An exposed tryptophan offers a binder a broad nonpolar surface, but charged groups nearby are costly to strip of water. The site on this target, a chitin-binding type-2 domain-containing protein from Opisthokonta, posed that problem: its W79 and W82 shared a surface with K35, K77, D70 and D81.

Target sequence: MRSFNLFAVLSYSVLAVAFTCPKEDIMRTKCMGPKDCLYPNPDNCETFIHCEVNADGVSGRPTVKKCPADLLWNDEKKWCDWPRYSTCPPCSAE

The binder was a 65-residue minibinder that met the site with two helices and their adjoining loops.

Starting binder sequence: GLRPPSPEEEKMMLKSVEANAEMYKPYLSEEEREELLEEIRQMFKERGFLLPEYILRKVEEILNQ

A model of the two together, with the target as the first chain:
């Protein structure tokens, strides 16, 4: 039954990022700068969101990227940083 | 005065600069590469650290791959 392989692939696809890349940022910068189109993931401080420009030149495809070695996202510097210097809000509160 | 990082602080510095060099590498011109190196130097200076020079050489190695 080949359906098991499709189910596993679809399961990973369902975990895709729900973030919508801001069109204004993409149109203004084309994500060409090293700090362009990078965003915090409020649900996980160990990650950040990187938007790549689609072929249409105006929309973006979000990808969740993980900071290595337990580093946390610093949205002010737009890089993965030590926990004490991160800008991510706590993820534990409701 | 600046101070040298502790062993644990140095480990975290290296991990951070390596991760960020890898992330930025596809998007940096040669001029922007120099700006990144200077930004790294100034950031740790603002945090009160003497940045070990080998850390910057590691960043250069990654950016030049």
């Amino acid at each position: 039954m080949r359906s098991f392989n499709l189910f596993a692939v679809l399961s990973y696809s369902v975990l895709a990022v729900a973030f919508t890349c801001p069109k204004e940022d993409i149109m203004r910068t084309k994500c060409m700068g090293p700090k362009d189109c990078l965003y915090p993931n409020p649900d996980n401080c160990e990650t950040f969101i990187h938007c790549e420009v689609n072929a249409d030149g105006v929309s973006g495809r979000p990808t969740v990227k993980k900071c290595p070695a337990d580093l946390l996202w610093n949205d002010e510097k737009k890089w993965c940083d030590w926990p004490r210097y991160s800008t991510c809000p706590p993820c534990s509160a409701e | 005065g600046l101070r040298p990082p502790s062993p644990e602080e140095e480990k975290m510095m290296l991990k951070s600069v390596e991760a960020n060099a890898e992330m930025y590498k596809p998007y940096l011109s040669e001029e922007e590469r120099e700006e990144l190196l200077e930004e790294i130097r100034q950031m740790f200076k603002e945090r009160g650290f003497l940045l070990p020079e080998y850390i910057l050489r590691k960043v250069e190695e990654i950016l030049n791959q």

All structures and binding effects were computed from modelled interfaces, not measured. Each mutant was made from the best design so far, the incumbent, and compared with it.

The first replacement, M43V, altered a methionine in the binder's helix 2 that rested against target K77 and W79. Scoring placed the mutant above the starting design in predicted binding. Valine kept both contacts, while binder Y24 gained a hydrogen bond to target K35 and binder E39 settled against target W79. A short, branched side chain probably covered this spot with less loss of freedom and left its neighbours more room. M43V was carried forward.

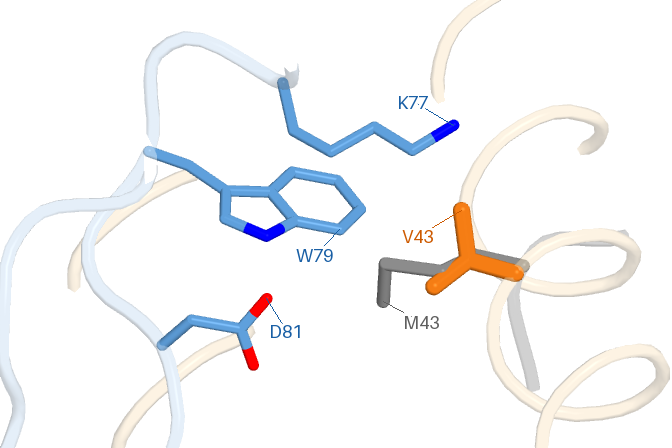
Binder replacement M43V, with the old side chain in gray, the new one in orange, and target K77, W79 and D81 in blue. Here and below, any dashes link polar atoms that lie close in one sampled model; a bond that most other predictions lack is treated as absent in the text.

E39Q removed the charge from a helix 2 glutamate that formed a salt bridge with target K35 and lay against target W79. This mutant was predicted to bind less tightly than the incumbent. Glutamine only grazed the lysine. Since the two side chains are nearly the same size, the missing negative charge was the likely cause.

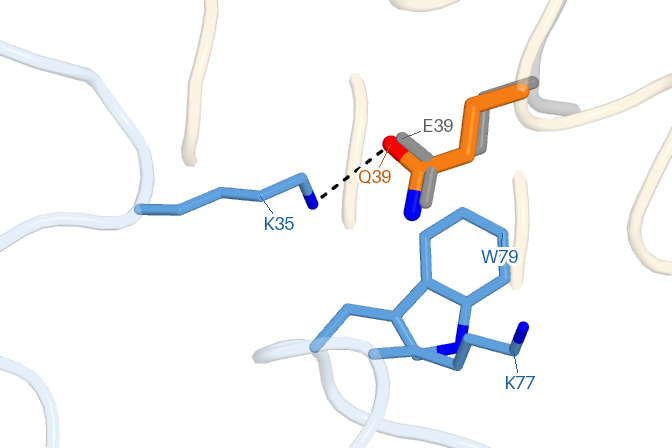
Binder replacement E39Q beside target K35, K77 and W79.

L36V shortened a helix 2 leucine that just brushed target W79. Scored against the target, it showed essentially no change in predicted affinity. Valine made no persistent contact, but there had apparently been little to lose. The incumbent was retained.

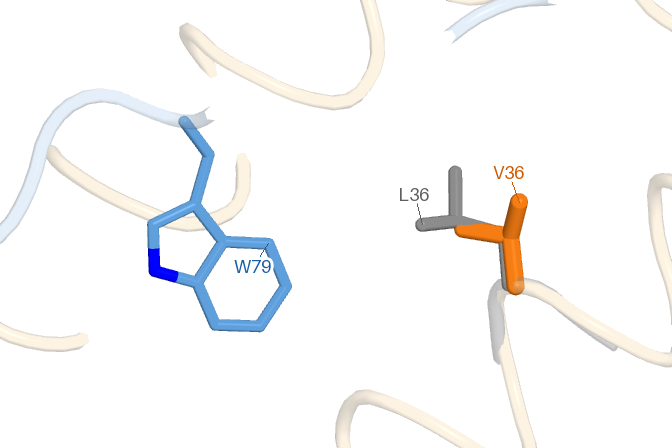
Binder replacement L36V with target W79.

V43R put arginine in place of the valine lying against target K77 and W79. In its presence, modelled binding appeared diminished. Arginine still touched both residues, but it brought a positive charge close to target K35 and K77, and repulsion from these lysines probably accounted for the loss.

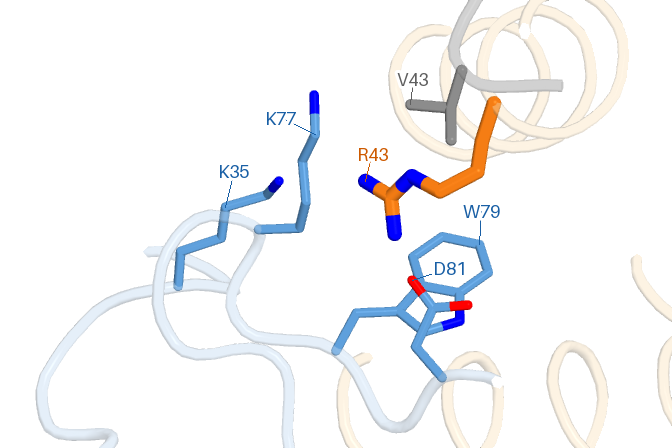
Binder replacement V43R among target K35, K77, W79 and D81.

In helix 1, A19L enlarged an alanine that sat against target P68. The computed ranking put this mutant below the incumbent. Leucine reached target C80 as well as P68, yet binder S16 lost contact with target L71, and binder F44 with target W82. The extra bulk may have propped the two surfaces apart.

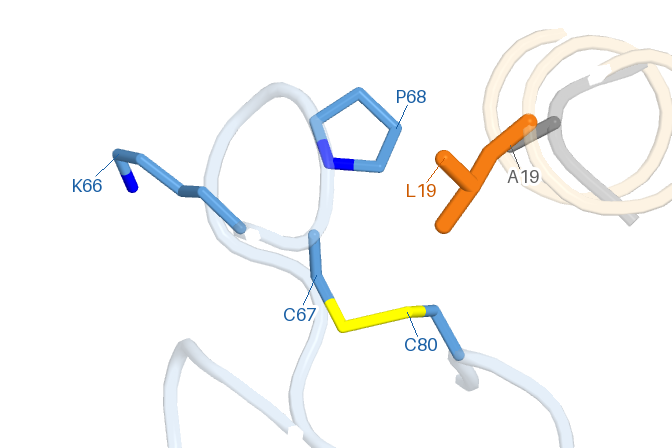
Binder replacement A19L near target K66, C67, P68 and C80.

S16I and L37F were introduced together. The serine, in helix 1, touched target L71 and hydrogen-bonded to the backbone of target C80; the leucine, in helix 2, had no lasting contact with the target. The double mutant was predicted to bind far more tightly than the incumbent. Isoleucine gave up the hydrogen bond but spanned target L71, D81 and W82. Nearby, binder K15 gained contacts with target P68 and L71 and a hydrogen bond to the backbone of target A69. Binder F37 stayed off the interface, so nonpolar burial at position 16 was a plausible explanation, although neither replacement was tested alone. Both were carried forward.

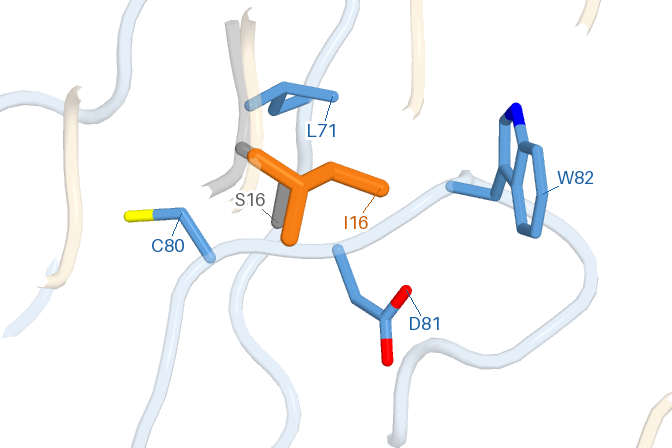
Binder replacement S16I with target L71, C80, D81 and W82.

M13A cut back a helix 1 methionine that leaned on target W82. The result was a large loss in predicted affinity. Alanine no longer held any contact with the target, and binder F44 also parted from that tryptophan. The methionine seemed to belong to a nonpolar cluster around the indole ring, which a methyl group was too short to complete.

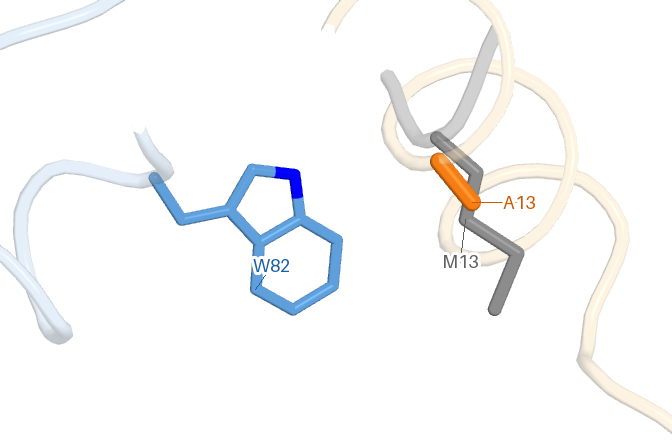
Binder replacement M13A beside target W82.

E39W and F44M changed two helix 2 residues, the glutamate paired with target K35 and the phenylalanine resting on target W82. With both present, modelled binding appeared greatly diminished. The new tryptophan lay against target K35, K77 and W79 but could form no salt bridge, and neither M44 nor M13 of the binder stayed on target W82. The lost charge pair, the uncovered ring or both could have been responsible.

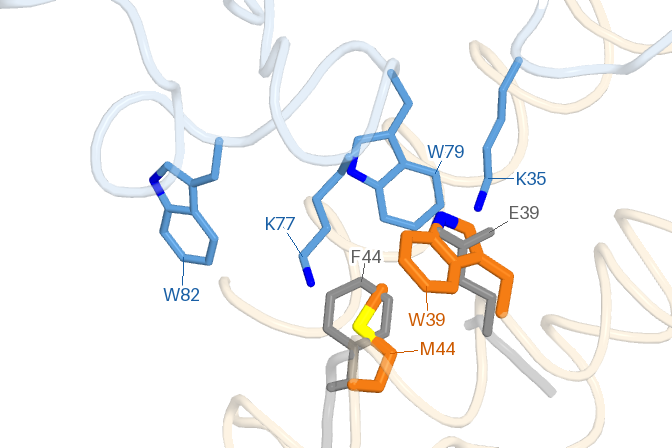
Binder replacements E39W and F44M with target K35, K77, W79 and W82.

I16W exchanged the isoleucine spanning target L71, D81 and W82 for tryptophan. Scoring placed its predicted binding below the incumbent's. The new residue met target W79 instead and hydrogen-bonded to the backbone of target C80, while binder M12 and K15 came away from target L71. The indole was probably too large for the space that isoleucine had filled.

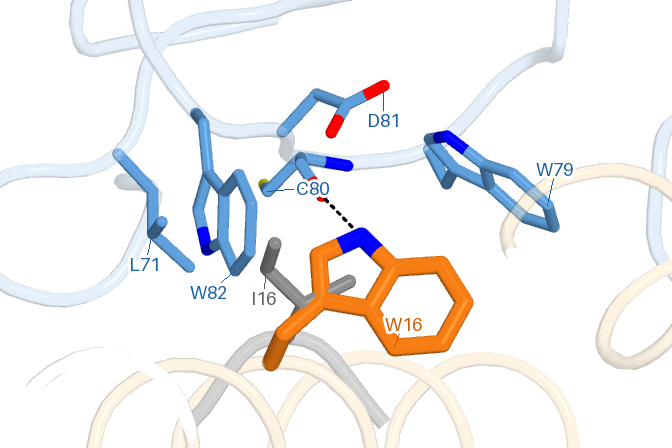
Binder replacement I16W among target L71, W79, C80, D81 and W82.

M13W placed an aromatic ring where methionine had touched target W82. This variant was expected to bind less tightly than the incumbent. The ring also reached that target residue, but binder F44 and R47 lost their contacts with it. Taken with M13A, this suggested that position 13 needed enough length to reach the target without crowding its neighbours.

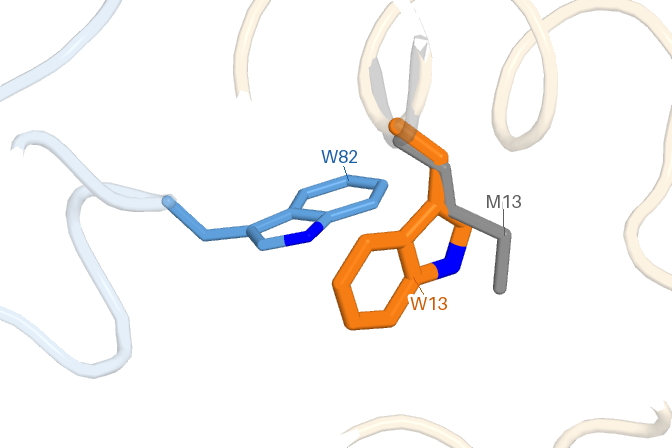
Binder replacement M13W next to target W82.

Y27L replaced a tyrosine, in the loop between the binder's helices, that covered target G33, P34 and H50. Scored against the target, the mutant suffered a large drop in computed affinity. Leucine kept only a glancing contact with the histidine, and binder M12, M13 and K15 lost contacts farther away. The flat ring may have helped to seat helix 1 as well as the loop.

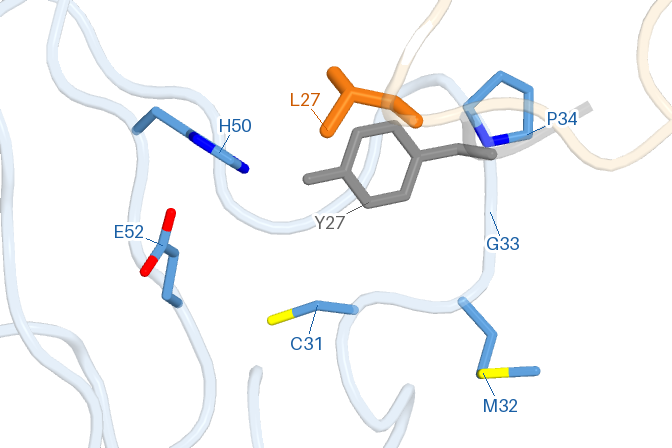
Binder replacement Y27L with target residues including G33, P34 and H50.

L28V and V43L altered a loop leucine on target P34 and the helix 2 valine on target K77 and W79. In their presence, predicted binding was much weaker. Both new residues kept the same partners, so the local contacts did not explain the result. Binder K15 lost its links to target P68, A69 and D70, perhaps through a shift in placement that could not be assigned to either replacement.

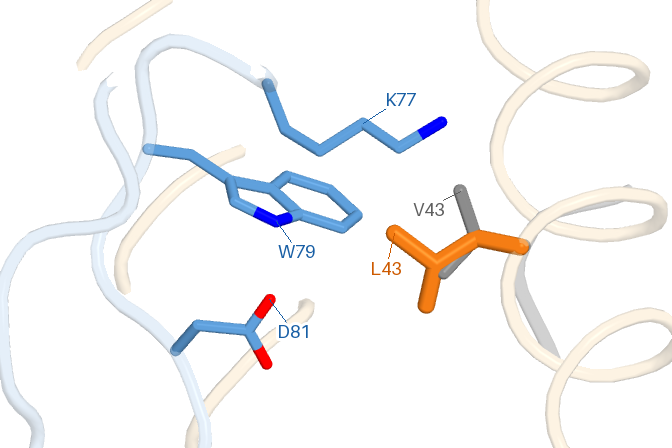
Binder replacement V43L near target K77, W79 and D81.

Y24W was combined with E32F. The helix 1 tyrosine touched target P34, K35 and W79 and hydrogen-bonded to the backbone of target K78, while the helix 2 glutamate touched target P34. The computed ranking put the pair far below the incumbent. Binder W24 stayed against target P34 and W79, but its hydrogen bond moved to the proline's backbone; binder F32 met target M32 and G33. Loss of the tyrosine's fit was a possible cause, though the two effects were not separated.

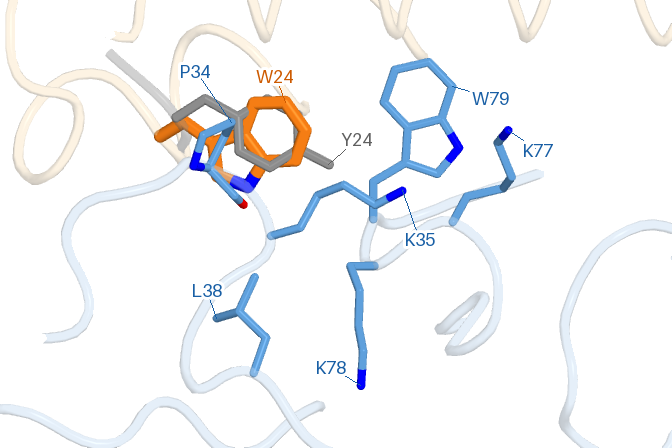
Binder replacement Y24W with target residues including P34, K35, K78 and W79.

I40V and V43M trimmed a helix 2 isoleucine on target W79 and restored methionine in place of the valine on target K77 and W79. This mutant was predicted to bind far less tightly than the incumbent. Binder V40 fell out of steady contact, and M43 touched only the target tryptophan. The reversion probably contributed, given the earlier result with M43V, but the share due to I40V remained unknown.

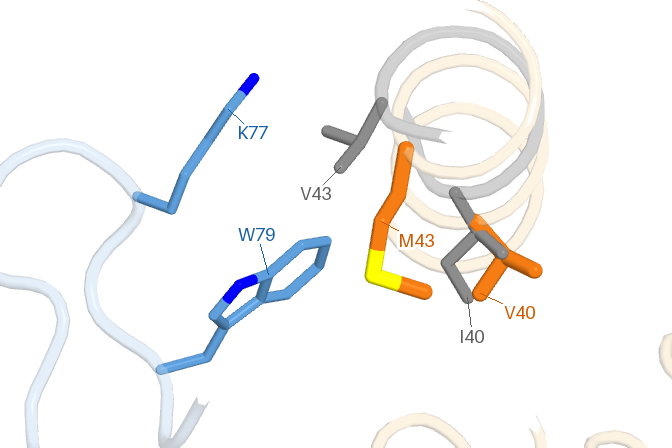
Binder replacements V43M and I40V beside target K77 and W79.

L28I swapped the loop leucine on target P34 for its isomer. Predicted affinity was about unchanged. Isoleucine stayed on the proline, and contacts elsewhere were both gained and lost, suggesting that either branching pattern served at this size. The incumbent kept its leucine.

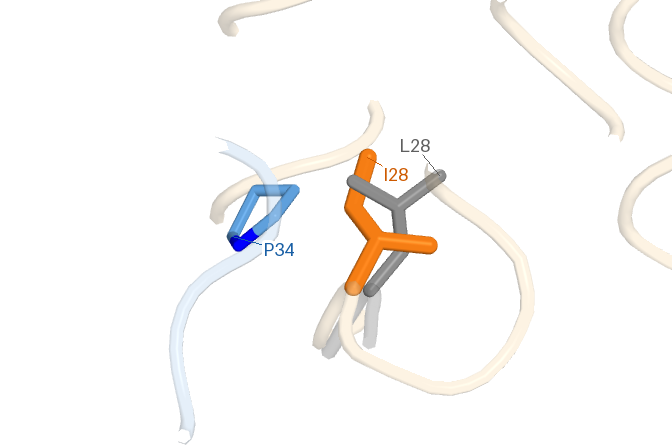
Binder replacement L28I with target P34.

Y27H and I40W replaced the loop tyrosine over target G33, P34 and H50 and the helix 2 isoleucine on target W79. With the pair in place, modelled binding fell sharply. Binder H27 touched target M32, G33 and P34 and hydrogen-bonded to the backbone of target C31, but left target H50. Binder W40 lay on target W79, which binder Y24 no longer touched. Either replacement could have been costly, and the added hydrogen bond did not compensate.

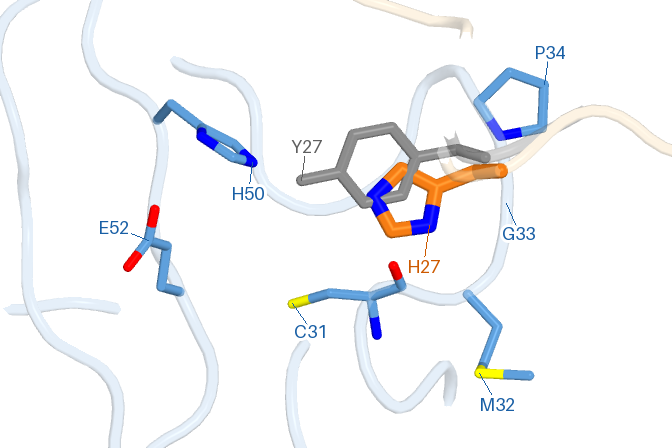
Binder replacement Y27H with target residues including C31, M32, G33, P34 and H50.

N20M changed a helix 1 asparagine that lay against target W79 and hydrogen-bonded to the backbone of target C80. Scoring placed this mutant above the incumbent in predicted binding. Methionine remained on the tryptophan without the hydrogen bond. Binder M23 reached target L38 and binder E39 reached target W79, although binder K15 and Y24 shed some contacts. A flexible nonpolar chain probably suited the indole better than an amide, which is costly to remove from water. N20M was carried forward.

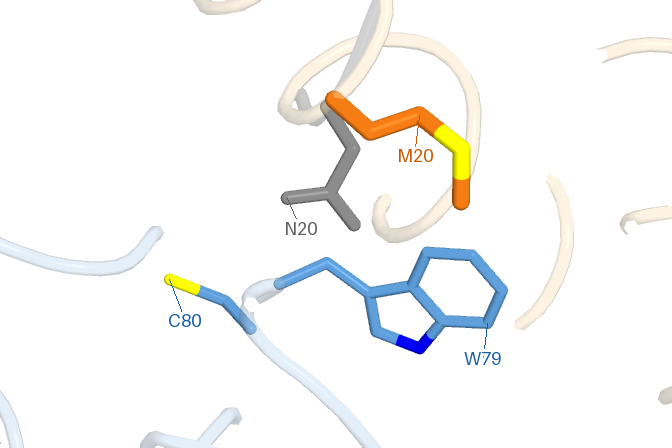
Binder replacement N20M beside target W79 and C80.

The best design overall thus carried M43V, S16I, L37F and N20M. It was predicted to bind far better than the starting design, and its interface was modelled with confidence.

Final binder sequence: GLRPPSPEEEKMMLKIVEAMAEMYKPYLSEEEREELFEEIRQVFKERGFLLPEYILRKVEEILNQ

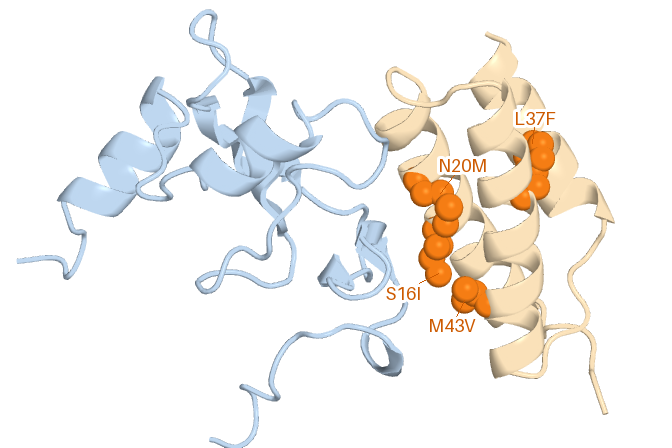
The final complex, with the target in pale blue, the binder in pale orange, and side chains that differ from the start as orange spheres.

The predictions favored a binder that covered the target's W79 and W82 with nonpolar side chains of fitting size. Binder M12, M13, I16, F44 and F49 gathered around target W82, while binder M20 and a compact V43 lay on target W79. At binder positions 16 and 20, the preferred designs gave up hydrogen bonds to the target backbone in exchange for such side chains. Around target P34, they retained the binder's tyrosines at 24 and 27, with leucine or isoleucine serving at 28. Opposite charges completed the interface, pairing binder E39, K15 and R47 with target K35, D70 and D81 respectively, though only the first pair was probed directly.

The predictions disfavored neutralizing binder position 39, placing a positive charge at 43 beside the target's lysines, and reducing 13 to alanine or 27 to leucine. They also disfavored excess bulk along helix 1, where methionine at 13, isoleucine at 16 and alanine at 19 each fared better than the larger residue tried.